A phenylalanine on a strand of the target, a type II toxin-antitoxin system HicB family antitoxin from Hyphomicrobiales, lies where both chains of an antibody Fv meet it. Helices and acidic residues border the site.

Target: MRHFLAILEDAGPNHAVGVWFPDVPGCFSAGDTFDEALVNAREALASHLALLRSEGAALPSPRTIEELKRDSEVAGELKDYIVAAVDYDEAAISEAAE

Starting Fv: VH: QVQLQESGPGLVKPSETLSLTCTVSGGVLLHILLQWGWIRQPPGKGLEWIGSIGYGGTTNYNPSLKSRVTISVDTSKNQFSLKMNSMTAADTAVYYCARELRLIVDKKRGIIAAWLDYWGQGTLVTVSS VL: QSALTQPPSVSGAPGQRVAISCTGSSANIGGGHFVHWYQQLPRTAPKLLIYGNKFRSSGVPDRFSGSQSGTSASLVITGLQPEDEADYFCQSYDDSDDRLVFGTGTKVTVL

The two are predicted to dock like this:
């Protein structure tokens, strides 16, 4: 099972928890709680990767936490927000896109 | 590398029906994340969303235009279309097709985001006798 | 249906910071609906600039940033450059009548 690292933002009371993927531009999700946001993010990730595959686009390659820390555009987010690993099934994405 | 291109007549007579087609290349038309929308912009003015069509053929229309708008899909040609009845001079605008993404949180809140990530180049439609 | 309200124009010299406000209501931005921004260069189609309040679309430089608070959103351009001269539109979802709603548009002029 492979994963992409996701960043979660709790913007405070009366705001949804936001989730985005540094390595999957255009893929973001949200939920009313952290758990809901992660569930929704897993579905968003799988669907987004399947869409990219169906368009003939190269799938993004997930980076490790150490690699992301060396990216100056991402390092601040890793410091300021909660980080989670979101699994995806590479075989299922290839099958769904076909 | 998804690209959208509008086609159709540039001139429509008052009271007649506008028919535009958008051809999608470099991507699929039917996908659960995708909606396909039409937006217009009168010369020198702002943007107005006309409506969109999504997975399963579900349509959503701007309530102010709903009575005279039909959006449809032809998957065999990878195209979607706009028909707008009873055209008047006020309908003169540049018409854009676009790909629309939506984010739905749950049944109670429904749609919390809808945005347009790829746009066609636009086609000017003039309504004149 | 009302549009989201934007100032008609803002201007700045090269290198300066400009900010564009986008004000809605409880039916759209204030109801927790995300704000997106489009750049429209002269005589061209709009192009997605910012989505989900703050995420830059592919190829958008980091001098563009977005934020949202309450019923309003803001687009900030730092290090203003001549090629930033364009019209900018915000957009959200309005759940009172289930439509995409655009802002009135702001012309950015680079002096």
């Amino acid at each position: 099972m492979r994963h992409f690292l996701a960043i979660l933002e709790d913007a405070g009371p009366n705001h949804a928890v936001g989730v985005w993927f540094p390595d999957v531009p255009g893929c973001f999700s949200a939920g009313d709680t952290f758990d809901e946001a992660l569930v929704n993010a897993r579905e968003a990730l799988a669907s987004h990767l399947a869409l990219l595959r169906s368009e003939g686009a190269a799938l993004p390659s997930p980076r490790t936490i150490e690699e992301l820390k060396r990216d100056s555009e991402v390092a601040g987010e890793l410091k300021d927000y909660i980080v989670a690993a979101v699994d995806y099934d590479e075989a299922a994405i290839s099958e769904a896109a076909e | 590398q998804v690209q959208l291109q509008e086609s159709g007549p540039g001139l429509v007579k008052p009271s007649e029906t506008l028919s535009l087609t958008c051809t999608v290349s470099g991507g699929v038309l039917l996908h659960i994340l995708l909606q396909w929308g039409w937006i217009r912009q009168p010369p020198g003015k702002g943007l107005e969303w006309i409506g969109s069509i999504g997975y399963g053929g579900t349509t959503n229309y701007n309530p102010s235009l709903k009575s005279r708008v039909t959006i449809s899909v032809d998957t065999s040609k990878n195209q979607f279309s706009l028909k707008m009845n009873s055209m008047t001079a006020a309908d003169t605008a540049v018409y854009y097709c676009a790909r629309e993404l939506r984010l739905i949180v749950d049944k109670k809140r429904g749609i919390i985001a809808a945005w347009l990530d790829y746009w066609g180049q636009g086609t000017l439609v003039t309504v004149s006798s | 249906q009302s549009a989201l309200t934007q100032p008609p124009s803002v201007s700045g010299a090269p290198g300066q910071r400009v900010a564009i406000s986008c004000t809605g209501s409880s039916a759209n931005i204030g109801g927790g609906h995300f704000v997106h921004w489009y750049q429209q260069l002269p005589r061209t189609a709009p192009k997605l600039l910012i989505y989900g309040n703050k995420f830059r679309s592919s190829g958008v430089p980091d001098r563009f940033s977005g934020s949202q608070s309450g019923t309003s959103a803001s687009l900030v351009i730092t290090g203003l450059q001549p090629e930033d001269e364009a019209d900018y539109f915000c957009q959200s979802y309005d759940d009172s009548d289930d439509r995409l709603v655009f802002g009135t548009g702001t012309k950015v002029t680079v002096l």

Numbering is sequential along each chain. All structures and binding changes here are computed predictions, with no measurement to confirm them. Each variant is compared with the parent sequence, the best design so far.

Combining VH H31L in CDR-H1 with VL K54L in CDR-L2 is predicted to diminish binding sharply. In the parent, VH H31 rests against target S47 and L51, while VL K54 pairs with target E9 and lies against W20. Leucine cannot keep that salt bridge, a possible cost, but the variant has no reliable pose to check.

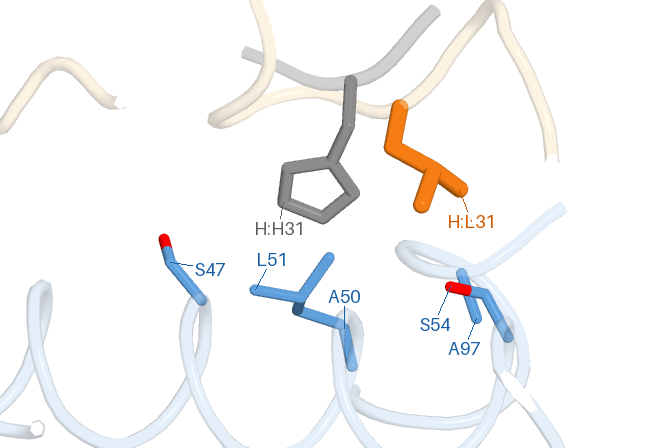
VH H31L near target S47 and L51, with the old side chain gray, the new one orange and the target's residues blue. Only one of the repeated predictions is pictured each time, with dashes for its possible hydrogen bonds; the description keeps to bonds found in a majority of the models.

For VH V28R and L33M in CDR-H1 with VL K54R, the predicted effect is negative. VH V28 and L33 originally touch target helix residues S54 and S47. Longer side chains may fit poorly there, though the new placement is too uncertain to tell.

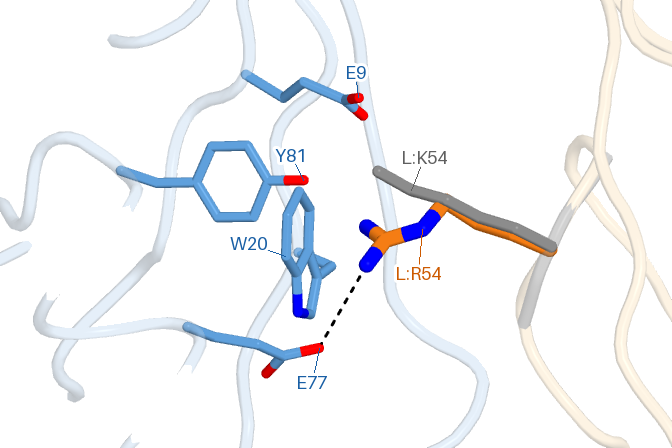
VL K54R with target E9, W20 and E77.

VH R99L in CDR-H3 together with VL F55L in CDR-L2 is computed to be strongly unfavorable. The swaps remove the charge that pairs with target E55 and the aromatic ring that lies against target W20 and F28, respectively. No dependable pose emerges.

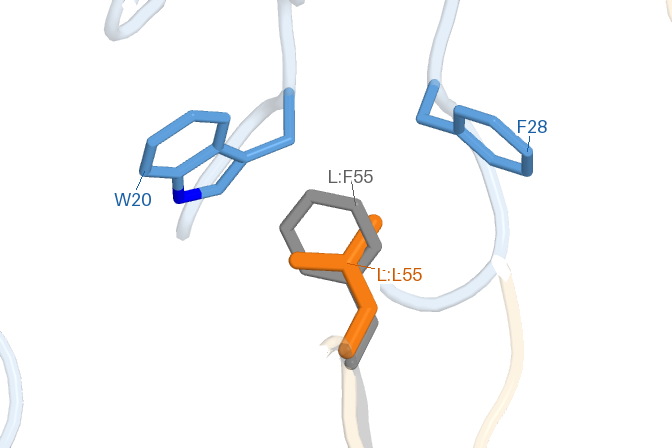
VL F55L, laid onto the parent's pose, beside target W20 and F28.

With VH L33T, R99L and the CDR-H3 swap D106N, predicted binding is essentially unchanged. Threonine only grazes target S47, and the bridge to target E55 disappears. However, neutral VH N106 hydrogen-bonds to target D32 and E36, where aspartate faced like charges, so gains may offset losses. This tolerance of VH R99L suggests that VL F55L contributed to the previous drop. The parent stays.

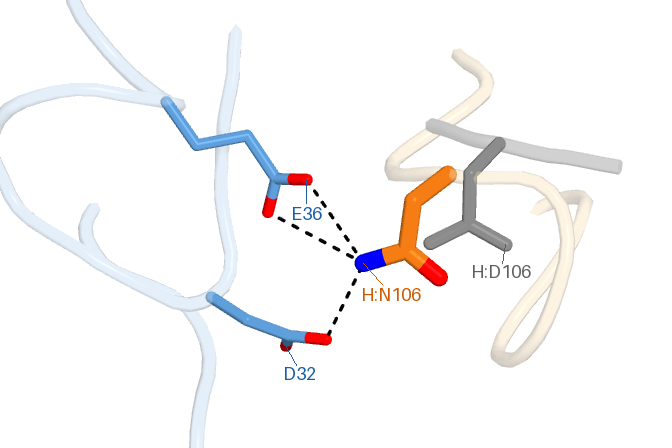
VH D106N with target D32 and E36.

The variant carrying VH G27L in CDR-H1, L33R and R99K is predicted to diminish binding. It adds bulk where glycine skims target E55, puts a charge where leucine meets target S47, and shortens the basic partner of E55. Without a trustworthy pose, the cause remains open.

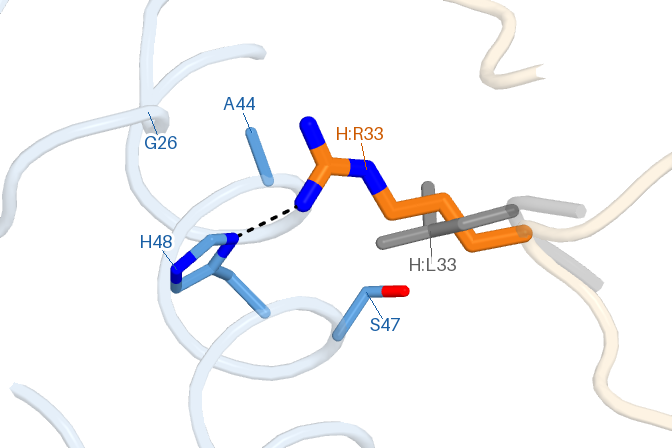
VH L33R near target S47 and H48.

Swapping neighboring CDR-H1 leucines, VH L33G and L34R, has a large negative predicted effect. They had covered target S47 and L51. Glycine offers no side chain and arginine is a poor match for a leucine surface, so the helix probably loses its nonpolar cover, although the variant's placement is unresolved.

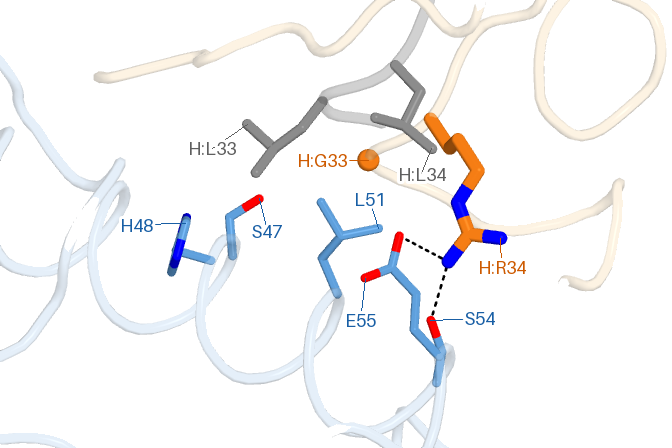
VH L33G and L34R along target S47, H48 and L51.

VH L103Q and A113I, both in CDR-H3, are predicted to boost binding. Leucine lay against target F28 and S29, whereas glutamine hydrogen-bonds to the backbone of target G26 and F28. Isoleucine packs against F28, which alanine hardly reached. Nearby, VH V105 gains a backbone hydrogen bond with target A30 and VH K108 a salt bridge with target D32. Satisfying the backbone while covering the ring plausibly explains the gain, and this variant becomes the parent sequence.

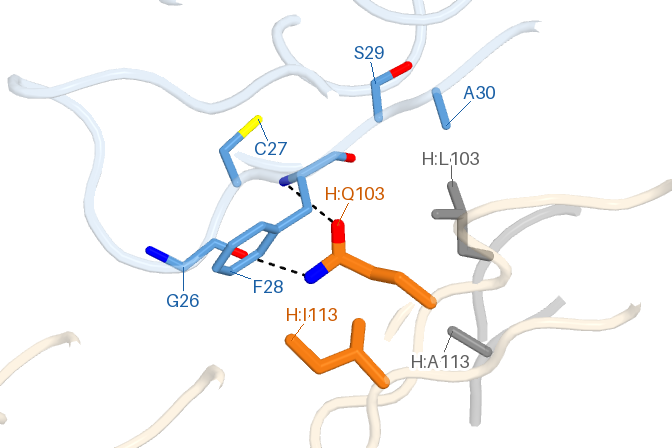
VH L103Q and A113I with target G26, F28 and S29.

Pairing VH I32E in CDR-H1 with VL K54R is computed to be strongly favorable. Isoleucine made no lasting contact, but glutamate hydrogen-bonds to target S47, whose hydroxyl suits a carboxylate. VL K54, which in this parent pairs with target E77, hands that bridge on to arginine. The hydrogen bond is the clearer change, though neither swap is tested alone. Both carry forward.

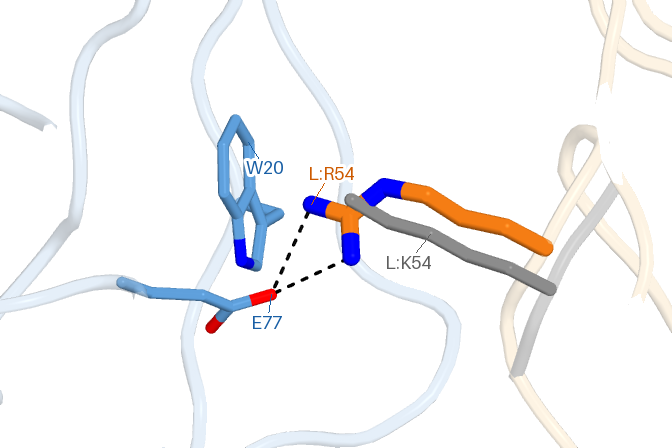
VL K54R beside target W20 and E77.

In CDR-L2, VL R54Y with R56K is predicted to diminish binding. Tyrosine gives up the bridge to target E77 and merely brushes W20. Lysine keeps its charge but loses the bridge to target E73, perhaps because it lacks arginine's reach and broad hydrogen-bonding group.

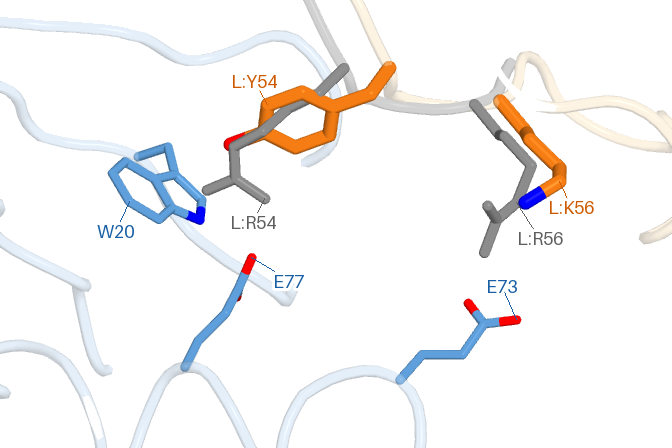
VL R54Y and R56K with target W20, E73 and E77.

VH L33I plus VL F55V is computed to be highly unfavorable. VH L33 now spans target S47, H48 and L51, while isoleucine, branched closer to the backbone, keeps only L51. Valine still touches target W20 and F28, presumably over less area than the ring. VL R54 also shifts from target E77 to E9, and VL R56 loses target E73.

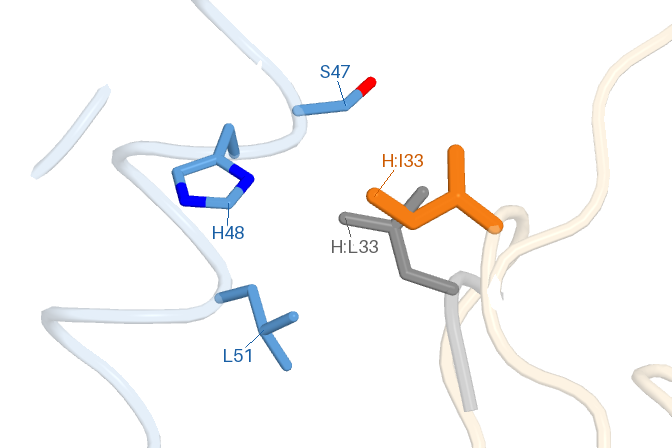
VH L33I against target S47, H48 and L51.

The predicted effect of VH Q35Y in CDR-H1, T58R in CDR-H2 and D106N is negative. The first two positions make no steady contact before or after. Asparagine removes the like charge near target D32, yet here only skims it, and VH Q103 loses its bond to target G26. The larger side chains may disturb the loops indirectly.

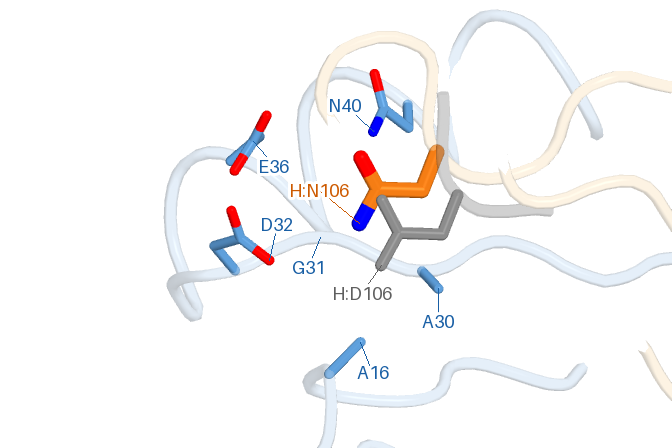
VH D106N near target A16, A30, G31 and D32.

Introducing VL Y51P, in the framework, with VL F55R is predicted to diminish binding greatly. Tyrosine hydrogen-bonded to the target G26 backbone and covered G26 and F28, while proline scarcely reaches F28. Arginine retains the contacts with target W20 and F28 and adds a bridge to E77, evidently too little compensation. VH Q103 again lets go of target G26.

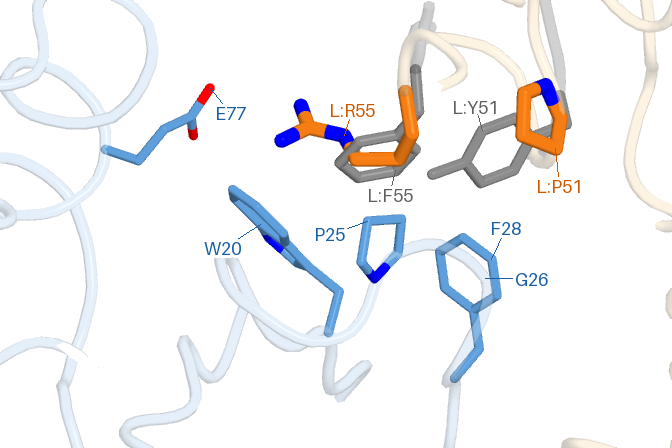
VL Y51P and F55R with target W20, G26, F28 and E77.

For VH G26D in CDR-H1, VH L101Y in CDR-H3 and VL G52L in CDR-L2, the predicted effect is strongly negative. Aspartate, like the glycine before it, only grazes target E55. Tyrosine turns faint contacts into hydrogen bonds with target H48 and the G26 backbone, and leucine newly reaches target F28. But VH W115 and VL Y51 lose F28, and VH Q103 loses target G26. The added bulk seems to displace established partners.

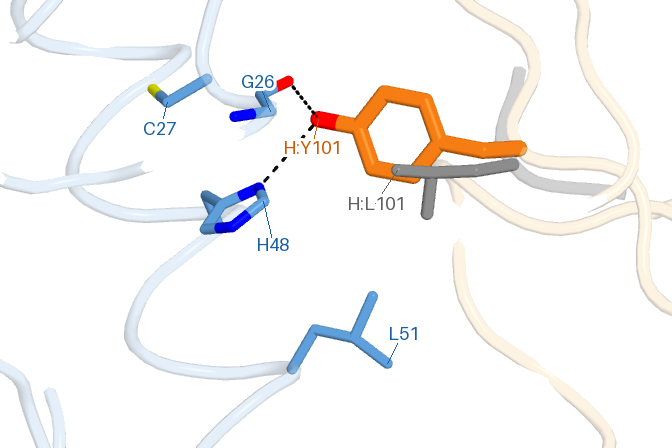
VH L101Y with target G26, H48 and L51.

The CDR-H3 swaps VH D106N, G110P and D117Q are together computed to be favorable. Asparagine replaces repulsion from target D32 with a hydrogen bond, and VL F34 in CDR-L1 regains contact with target F28. Positions 110 and 117 make no steady contact before or after, though proline may stiffen the loop. Given its earlier results, VH D106N cannot take sole credit. All three enter the parent sequence.

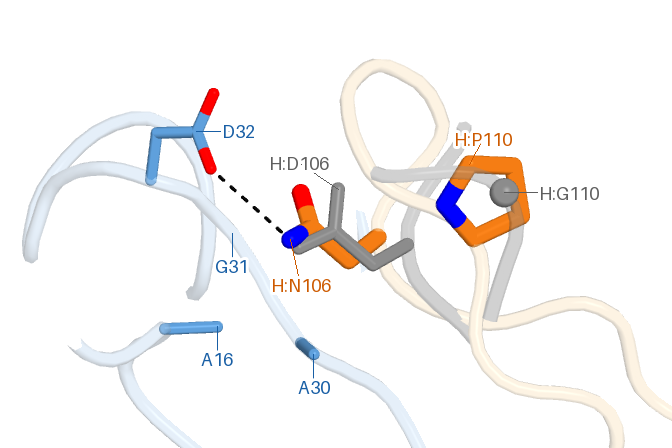
VH D106N and G110P near target A30, G31 and D32.

VH I113M with VL R54W is predicted to diminish binding markedly. Methionine still meets target F28, as isoleucine did, but VH W115 loses that contact. Tryptophan cannot keep the salt bridge and only brushes target E77 and E9. As with tyrosine, an aromatic ring seems a poor replacement for charge here.

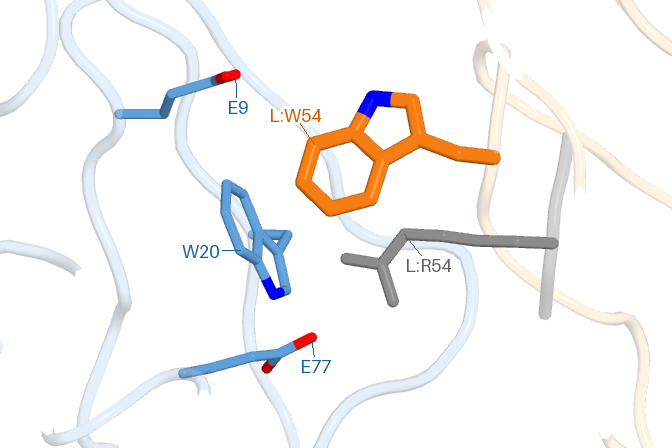
VL R54W with target E9, W20 and E77.

The best design overall carries VH I32E, L103Q, D106N, G110P, A113I and D117Q with VL K54R. It has a confidently modelled interface and is predicted to bind much better than the starting Fv.

Final Fv: VH: QVQLQESGPGLVKPSETLSLTCTVSGGVLLHELLQWGWIRQPPGKGLEWIGSIGYGGTTNYNPSLKSRVTISVDTSKNQFSLKMNSMTAADTAVYYCARELRQIVNKKRPIIIAWLQYWGQGTLVTVSS VL: QSALTQPPSVSGAPGQRVAISCTGSSANIGGGHFVHWYQQLPRTAPKLLIYGNRFRSSGVPDRFSGSQSGTSASLVITGLQPEDEADYFCQSYDDSDDRLVFGTGTKVTVL

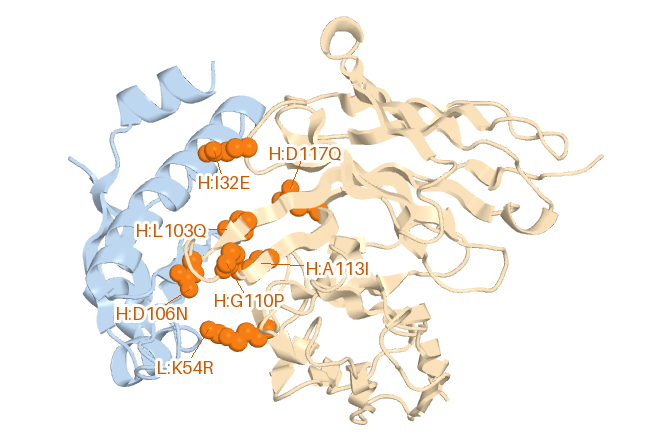
The whole final complex, with the target pale blue, the binder pale orange and side chains that differ from the start as orange spheres.

The predictions favor surrounding target F28 with aromatic and branched nonpolar side chains: VH I113 and W115, and VL F34, Y51 and F55, the last also covering target W20. The backbone around target G26 suits hydrogen-bond donors, supplied by VH Q103 and VL Y51. Along the helix, the favored arrangement has leucines at VH 33 and 34 against target L51, with VH E32 bonding to target S47.

The acidic rim suits positive or neutral polar partners. VL R54 and R56 pair with target E77 and E73, VH K107 and K108 with target E43 and E36, and VH N106 with target D32. The bridge from VH R99 to target E55 appears more negotiable.

Because swaps always come in groups, these preferences are inferences. The predictions argue against shrinking VL Y51 or F55, replacing the CDR-H1 leucines, putting uncharged residues at VL 54, or adding bulk that displaces existing partners of target G26 and F28.